Q: What are the starting sequences, and how does the binder sit?

A: The target is the plasmid stabilization system protein ParE from Flavobacteriaceae: MSYNTVASSLANTSYLNNIEYLDLYWSEKEIVRFIKKTEAIISVLKEAPKTFKTWHVDTTIHCIEIEKQITLYYEIQENTVYLLLFFTNHQNPEKLQELLLG

The starting binder is a nanobody: EVQLVESGGGLVQPGGSLRLSCAASGFDFKYFAMSWVRQAPGKGLEWVSYILQIFDSTNYADSVKGRFTISRDNSKNTLYLQMNSLRAEDTASYYCARYLGGRRYFAVWGQGTLVTVSS

A model of the two together, with the target as the first chain:
Amino acid sequence: MSYNTVASSLANTSYLNNIEYLDLYWSEKEIVRFIKKTEAIISVLKEAPKTFKTWHVDTTIHCIEIEKQITLYYEIQENTVYLLLFFTNHQNPEKLQELLLG
Amino acid sequence: EVQLVESGGGLVQPGGSLRLSCAASGFDFKYFAMSWVRQAPGKGLEWVSYILQIFDSTNYADSVKGRFTISRDNSKNTLYLQMNSLRAEDTASYYCARYLGGRRYFAVWGQGTLVTVSS
Repeated sequence: MSYNTVASSLANTSYLNNIEYLDLYWSEKEIVRFIKKTEAIISVLKEAPKTFKTWHVDTTIHCIEIEKQITLYYEIQENTVYLLLFFTNHQNPEKLQELLLG
Repeated sequence: EVQLVESGGGLVQPGGSLRLSCAASGFDFKYFAMSWVRQAPGKGLEWVSYILQIFDSTNYADSVKGRFTISRDNSKNTLYLQMNSLRAEDTASYYCARYLGGRRYFAVWGQGTLVTVSS
């Protein structure tokens, strides 16, 4: 069974911001690794989107740590996985609720 | 060594079309977002468009939306910009760049290709 995947505007922006962060503080190798892990996770989501845990604040939202500092939040609507946010874990945790729920 | 080489610029009449190409070498092209940026004579840099390496996601500046189309061919390590319905205000040097998001330009960008739109 295969799901469609759709990235929100916030997901696109936060994805790019995380690449910018990796380029600023890390190397091209870390950027490539992040991209490859993201692609692998999206492949899992297309087949089994309920595999990863739910977010404790809103259990309709799922999350998965891509890197130690970057977590992907997503939701499932019918046959579509909606990528919501690539959150950088060094940010204020109160900002997470604001971005996803606010 | 990382290289981006733009081509396809030239003189064109208003309403005309051009297709710009950007040949990339020296890095894993398919793993990077790419962007077009332009600079009109005597003006600052203006972001034109980007294309992500995943999600098939593209985005455009309002000034070109509906007229320009960004695309990429990862098998040829090439980025494209199809420019239709060209206007005099599109006259600029066009640069391709690795795109990092936000207001940041990539550390790597090409020499540019000049597009002149005049009657």

Numbering is sequential along each chain, not an antibody scheme. The nanobody lies across a mostly helical face. Its CDR1 meets the target's Glu28 to Lys36, CDR2 covers a largely hydrophobic patch around the target's Tyr15, and CDR3 reaches the target's Leu16 and the acidic Glu20, Asp23 and Glu28. All structures and binding effects here are computed, and only experiments could confirm them.

Q: The binder's Ser57 in CDR2 hydrogen-bonds to the target's Asn12. What does Ser57 to Gly do?

A: The variant scores about level with the start, which remains the working design. Glycine only grazes Asn12, and a few packing contacts elsewhere drop away. The hydrogen bond seems to contribute little.

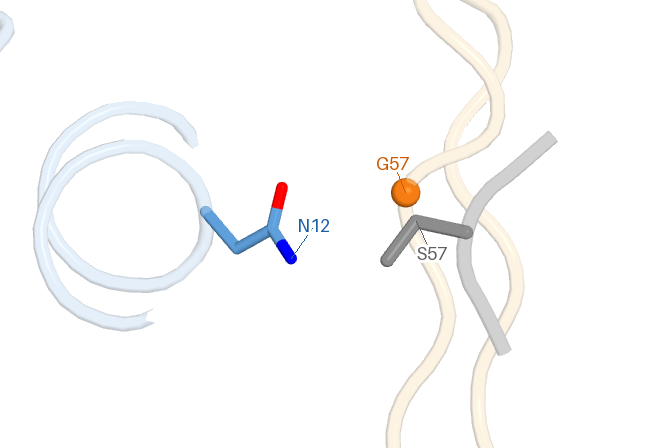
Ser57 to Gly beside the target's Asn12, with the old side chain gray, the new one orange and target residues blue. Dashes in these pictures mark polar contacts in a single prediction; the discussion ignores those that don't recur across predictions.

Q: What about Ala33 to Trp in CDR1 with Leu100 to His in CDR3? The alanine brushes the target's Leu16, and the leucine rests on its Asp23.

A: This pair is expected to be a weaker binder, and no reliable pose emerges. Tryptophan may be too bulky there, but either mutation could be responsible.

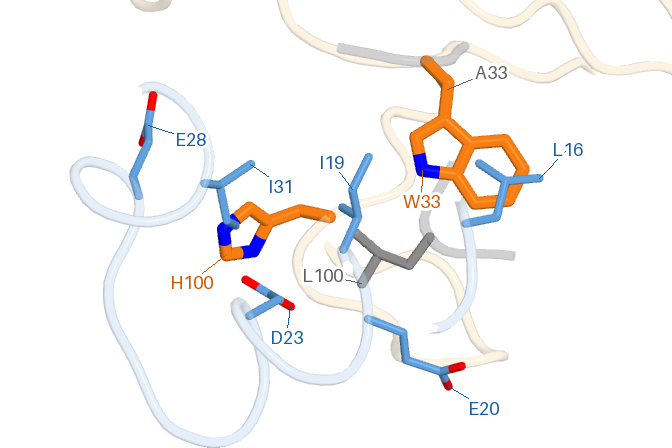
Ala33 to Trp and Leu100 to His, laid onto the earlier pose near the target's Leu16, Ile19, Glu20 and Asp23.

Q: The binder's Phe55 in CDR2 sits against the target's Ala7, Tyr15, Ile42, Leu83 and Phe86. How does Phe55 to Asp fare, together with Leu100 to Val?

A: It scores far below the working design, with no dependable placement. Putting a charge into a hydrophobic patch is probably costly, though the shorter valine may also hurt.

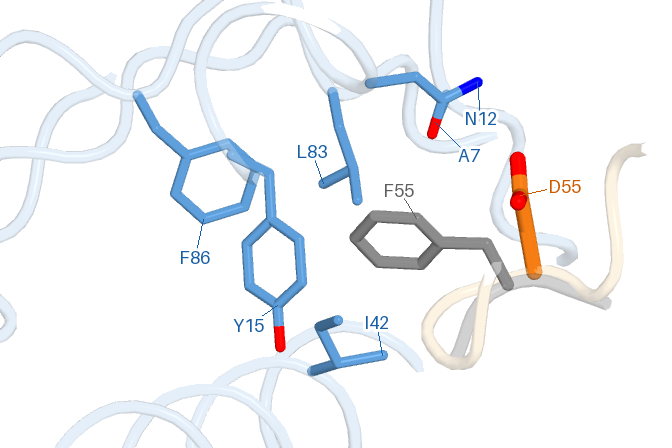
Phe55 to Asp among the target's Ala7, Tyr15, Ile42, Leu83 and Phe86.

Q: In CDR1, Tyr31 lies along the target's Val32, Ile35 and Lys36. What happens with Tyr31 to Asp?

A: A weaker binder is expected, and its position on the target is uncertain. Aspartate is probably too short and polar to replace the ring's packing, and it brings negative charge toward the target's Glu39.

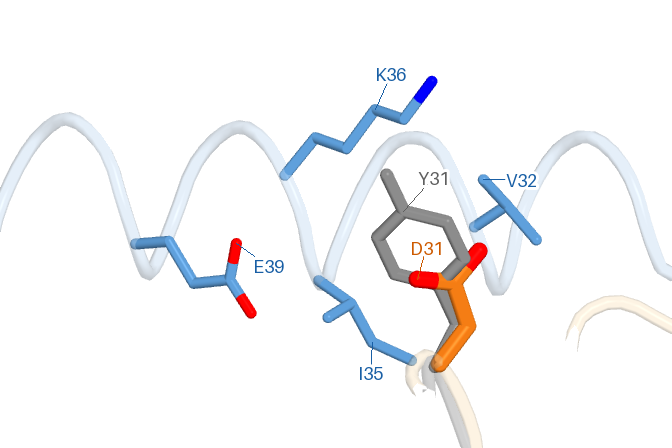
Tyr31 to Asp, laid onto the earlier pose by the target's Val32, Ile35, Lys36 and Glu39.

Q: And Tyr31 to Asp combined with Ser57 to Glu, at the serine that bonds to the target's Asn12?

A: That scores far below the working design, again without a trustworthy pose. The drop exceeds that of Asp31 alone, so the glutamate appears to add harm, perhaps through its size or its charge against an already acidic face.

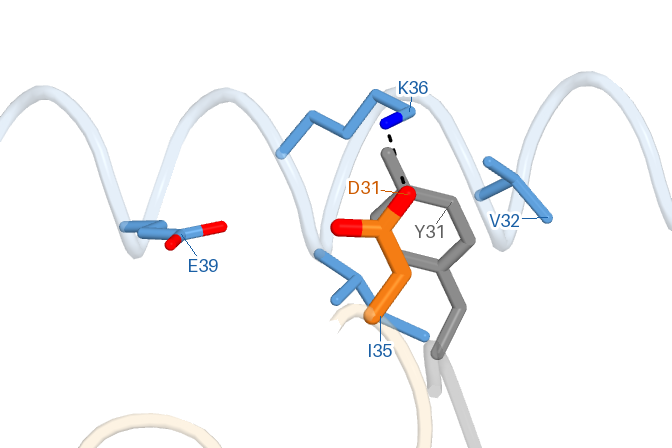
Tyr31 to Asp in the double variant, with the target's Val32, Ile35, Lys36 and Glu39.

Q: What does Phe55 to Leu do in the hydrophobic patch around the target's Tyr15 and Phe86?

A: It is expected to be a stronger binder and becomes the working design. Leucine keeps the target's Ala7, Tyr15 and Phe86 and adds Asn12, while giving up Ile42 and Leu83. The binder's Phe32 gains the target's Ile31, and the binder's Ile54 gains the target's Ile35, although the binder's Gln53 loses its contacts, including a hydrogen bond to Tyr15. A smaller hydrophobic side chain may let the loops settle more comfortably.

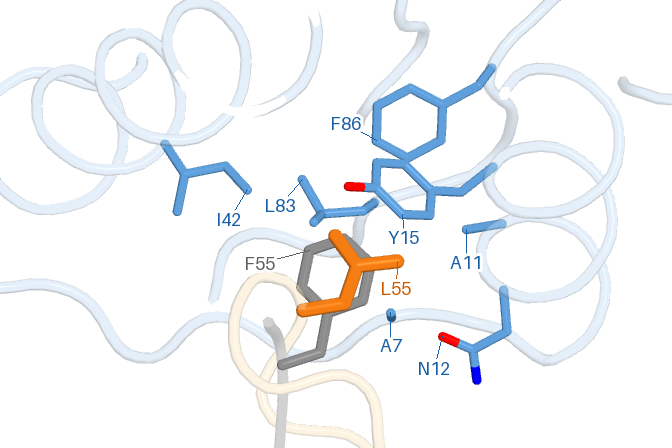
Phe55 to Leu with the target's Ala7, Asn12, Tyr15, Ile42, Leu83 and Phe86.

Q: The binder's Leu100 now touches the target's Ile19 and Asp23, with a backbone-to-backbone hydrogen bond to its Glu20. What about Leu100 to Phe?

A: The variant scores below the working design. The ring moves to the target's Glu28 and Ile31, the backbone bond disappears and the whole pose shifts. CDR2 gains some contacts while CDR1 loses some. The rigid ring probably does not fit where leucine sits.

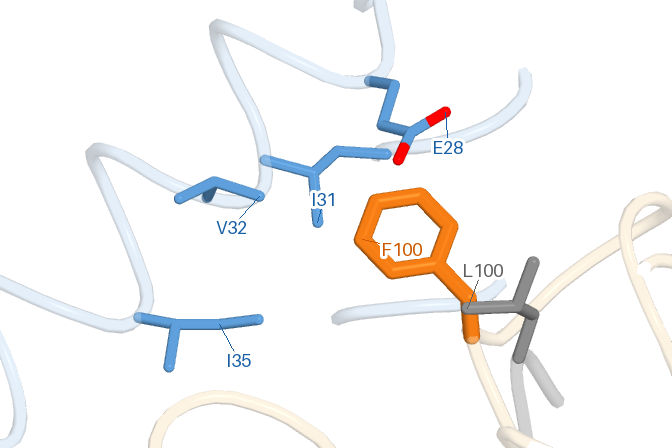
Leu100 to Phe near the target's Glu28, Ile31, Val32 and Ile35, with the old binder laid onto the new pose.

Q: Suppose Leu100 to Tyr comes with Tyr31 to Leu, replacing the ring on the target's Val32, Ile35 and Lys36?

A: The expectation is a weaker binder. The binder's Leu31 keeps Ile35 and Lys36 but loses Val32. Its Tyr100 touches the target's Ile19 and Ile31 and hydrogen-bonds to Glu28, but lacks the backbone bond to Glu20. That echoes phenylalanine, though the two mutations cannot be separated here.

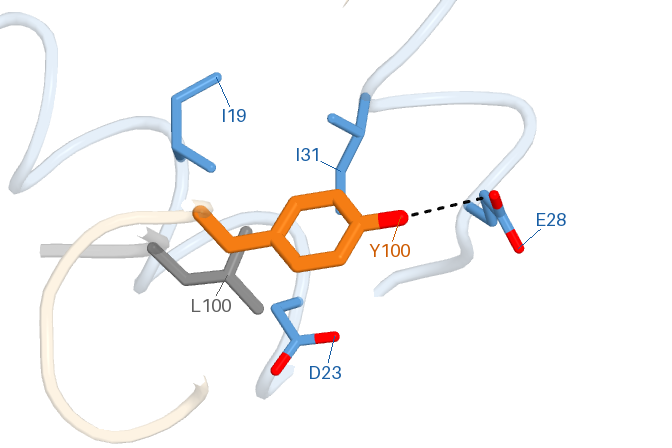
Leu100 to Tyr with the target's Ile19, Asp23, Glu28 and Ile31.

Q: How does Tyr31 to Ala fare on that same stretch, the target's Val32 to Lys36?

A: It scores far below the working design and yields no convincing pose. A methyl group presumably cannot reach across the helix, suggesting that this position needs a long side chain.

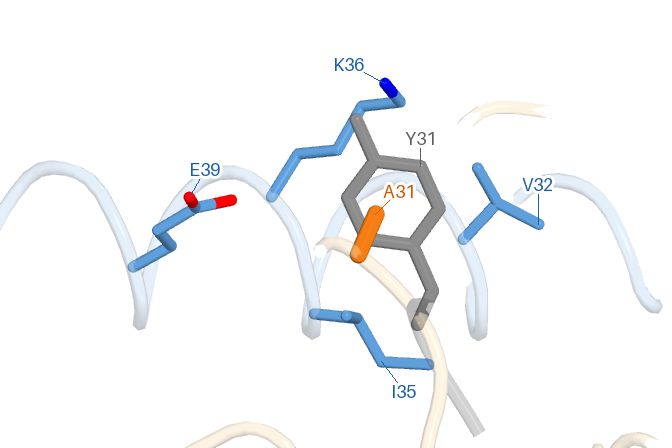
Tyr31 to Ala by the target's Val32, Ile35, Lys36 and Glu39.

Q: The binder's Leu52 in CDR2 contacts the target's Tyr15 and Leu16. What comes of Leu52 to Ile?

A: This scores above the working design and takes its place. Isoleucine holds both contacts and adds the target's Asn12. Branching closer to the backbone may fit the helix surface better while staying hydrophobic.

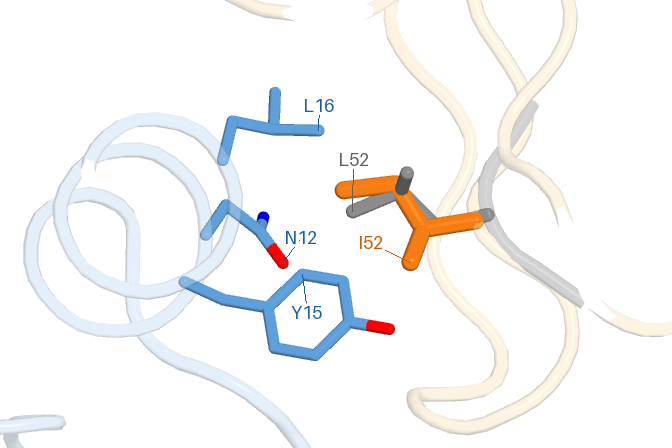
Leu52 to Ile against the target's Asn12, Tyr15 and Leu16.

Q: What about Tyr31 to Arg with Tyr99 to Gln? The first tyrosine covers the target's Val32, Ile35 and Lys36, and the second, in CDR3, touches its Leu16.

A: The pair is expected to be a stronger binder, and both mutations enter the working design. The binder's Arg31 lies along Ile35 and Lys36 and forms a salt bridge with the target's Glu39, despite the nearby positive charge of Lys36. Gln99 keeps the Leu16 contact. The binder's Tyr105 now also meets the target's Glu20 and hydrogen-bonds to its Asp23. The salt bridge and the new CDR3 contacts could both help, so neither mutation gets sole credit.

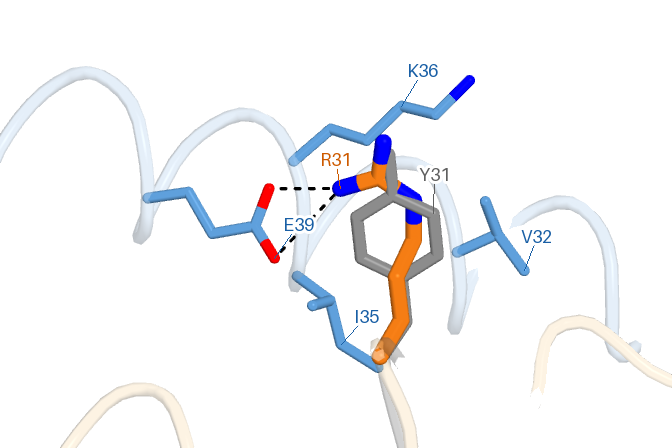
Tyr31 to Arg with the target's Val32, Ile35, Lys36 and Glu39.

Q: The binder's Ile54 in CDR2 nestles among the target's Tyr15, Ile35, Thr38 and Glu39. What does Ile54 to His do?

A: It scores below the working design. Histidine retains only Ile35 and Glu39. The binder's Asp56 gains a hydrogen bond to the target's Thr5, but the binder's Gly102 loses its backbone bond to the target's Glu20. A flat, polar ring probably fills this space less well.

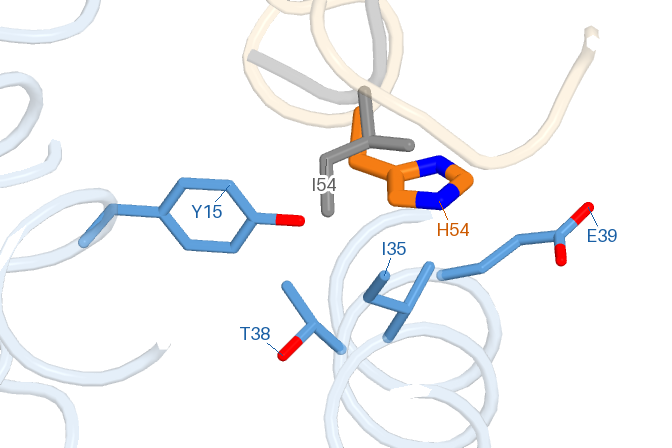
Ile54 to His among the target's Tyr15, Ile35, Thr38 and Glu39.

Q: And Leu100 to Met, where leucine now touches the target's Ile19 and bonds through its backbone to Glu20?

A: The two score about the same, so leucine stays. Methionine preserves both interactions and also reaches the target's Asp23. A flexible hydrophobic chain seems to be accommodated where the aromatic rings are not.

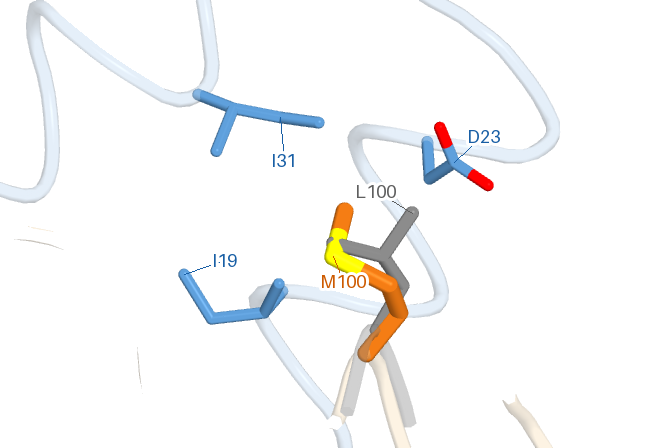
Leu100 to Met near the target's Ile19, Asp23 and Ile31.

Q: The binder's Phe32 in CDR1 presses on the target's Glu28, Ile31 and Val32, while Gly101 in CDR3 skims the target's Leu16 and Glu20. What about Phe32 to Gln with Gly101 to Leu?

A: A much weaker binder is expected. Glutamine hardly reaches the target's Glu28 and Ile35. Leu101 touches the target's Asp23, but the binder's Leu100 and Gly102 both lose their backbone bonds to Glu20. Lost aromatic packing, a distorted CDR3, or both could explain it.

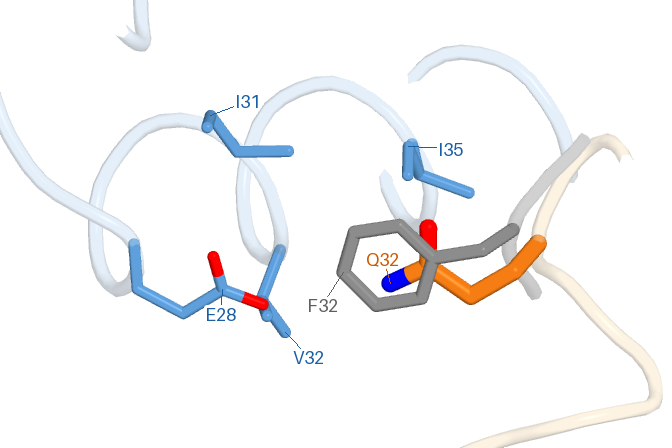
Phe32 to Gln by the target's Glu28, Ile31, Val32 and Ile35.

Q: What happens with Ile52 to Thr, at the contact with the target's Asn12, Tyr15 and Leu16?

A: The variant scores far below the working design, and its pose is unresolved. Threonine branches like isoleucine but is smaller and polar, so branching alone appears insufficient without hydrophobic bulk.

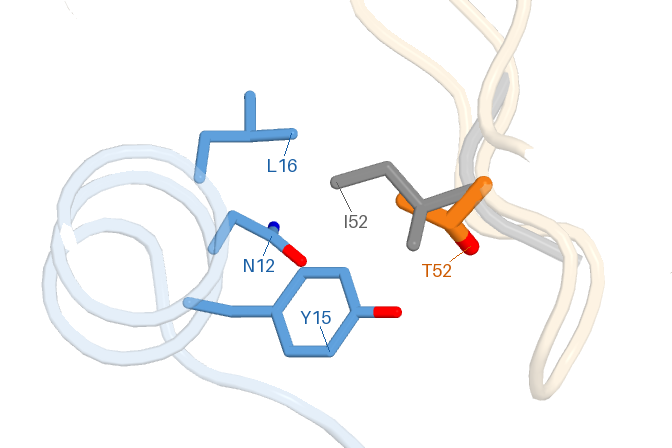
Ile52 to Thr, laid onto the earlier pose by the target's Asn12, Tyr15 and Leu16.

Q: The binder's Arg98 in CDR3 forms a salt bridge with the target's Glu28. How does Arg98 to Tyr fare?

A: It is expected to be a far weaker binder. Tyrosine makes only glancing contact with Glu28. The binder's Phe32 also loses Glu28, and its Leu100 loses the backbone bond to the target's Glu20. The charge pair probably helps hold both loops in place.

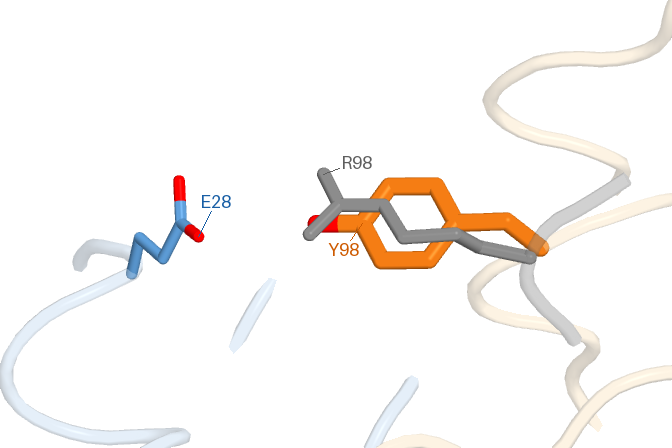
Arg98 to Tyr beside the target's Glu28.

Q: The binder's Tyr105 in CDR3 lies on the target's Glu20, Asp23 and Leu24, hydrogen-bonding to Asp23. What about Tyr105 to Phe?

A: It scores below the working design. Phenylalanine keeps no consistent contact with the target. Since only the hydroxyl is removed, its bond to Asp23 likely anchors the ring.

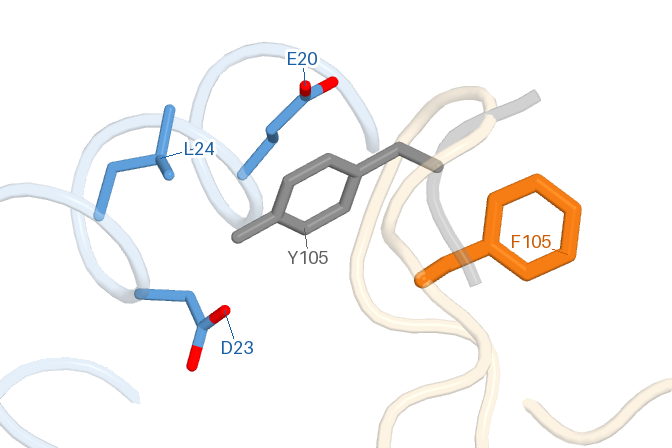
Tyr105 to Phe near the target's Glu20, Asp23 and Leu24.

Q: Which design comes out best overall?

A: The one carrying Tyr31 to Arg, Leu52 to Ile, Phe55 to Leu and Tyr99 to Gln. It scores far above the start, with a confidently predicted interface.

Its sequence is: EVQLVESGGGLVQPGGSLRLSCAASGFDFKRFAMSWVRQAPGKGLEWVSYIIQILDSTNYADSVKGRFTISRDNSKNTLYLQMNSLRAEDTASYYCARQLGGRRYFAVWGQGTLVTVSS

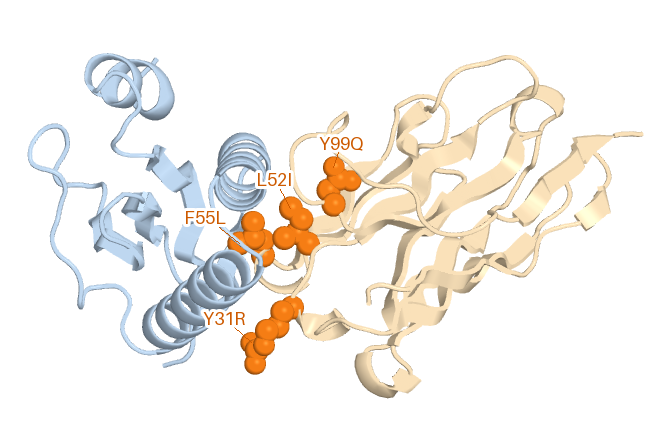
The final complex, with the target pale blue, the binder pale orange and side chains that differ from the start as orange spheres.

Q: So what does this target want from a binder?

A: Around the target's Tyr15, the predictions favor aliphatic side chains in CDR2: isoleucine at binder positions 52 and 54, and leucine at 55. In CDR1 they favor a long side chain at 31, with arginine reaching the target's Glu39 in the best design, alongside Gln99 in CDR3. Phe32 appears worth keeping, though it is never changed alone.

Toward the target's acidic residues, they favor the binder's Arg98 for Glu28, its Tyr105 hydroxyl for Asp23, and leucine or methionine at 100 with the loop's backbone bonded to Glu20. They disfavor polar replacements in the hydrophobic patch, short side chains at binder position 31, added negative charge at 31 or 57, and aromatic rings at 100.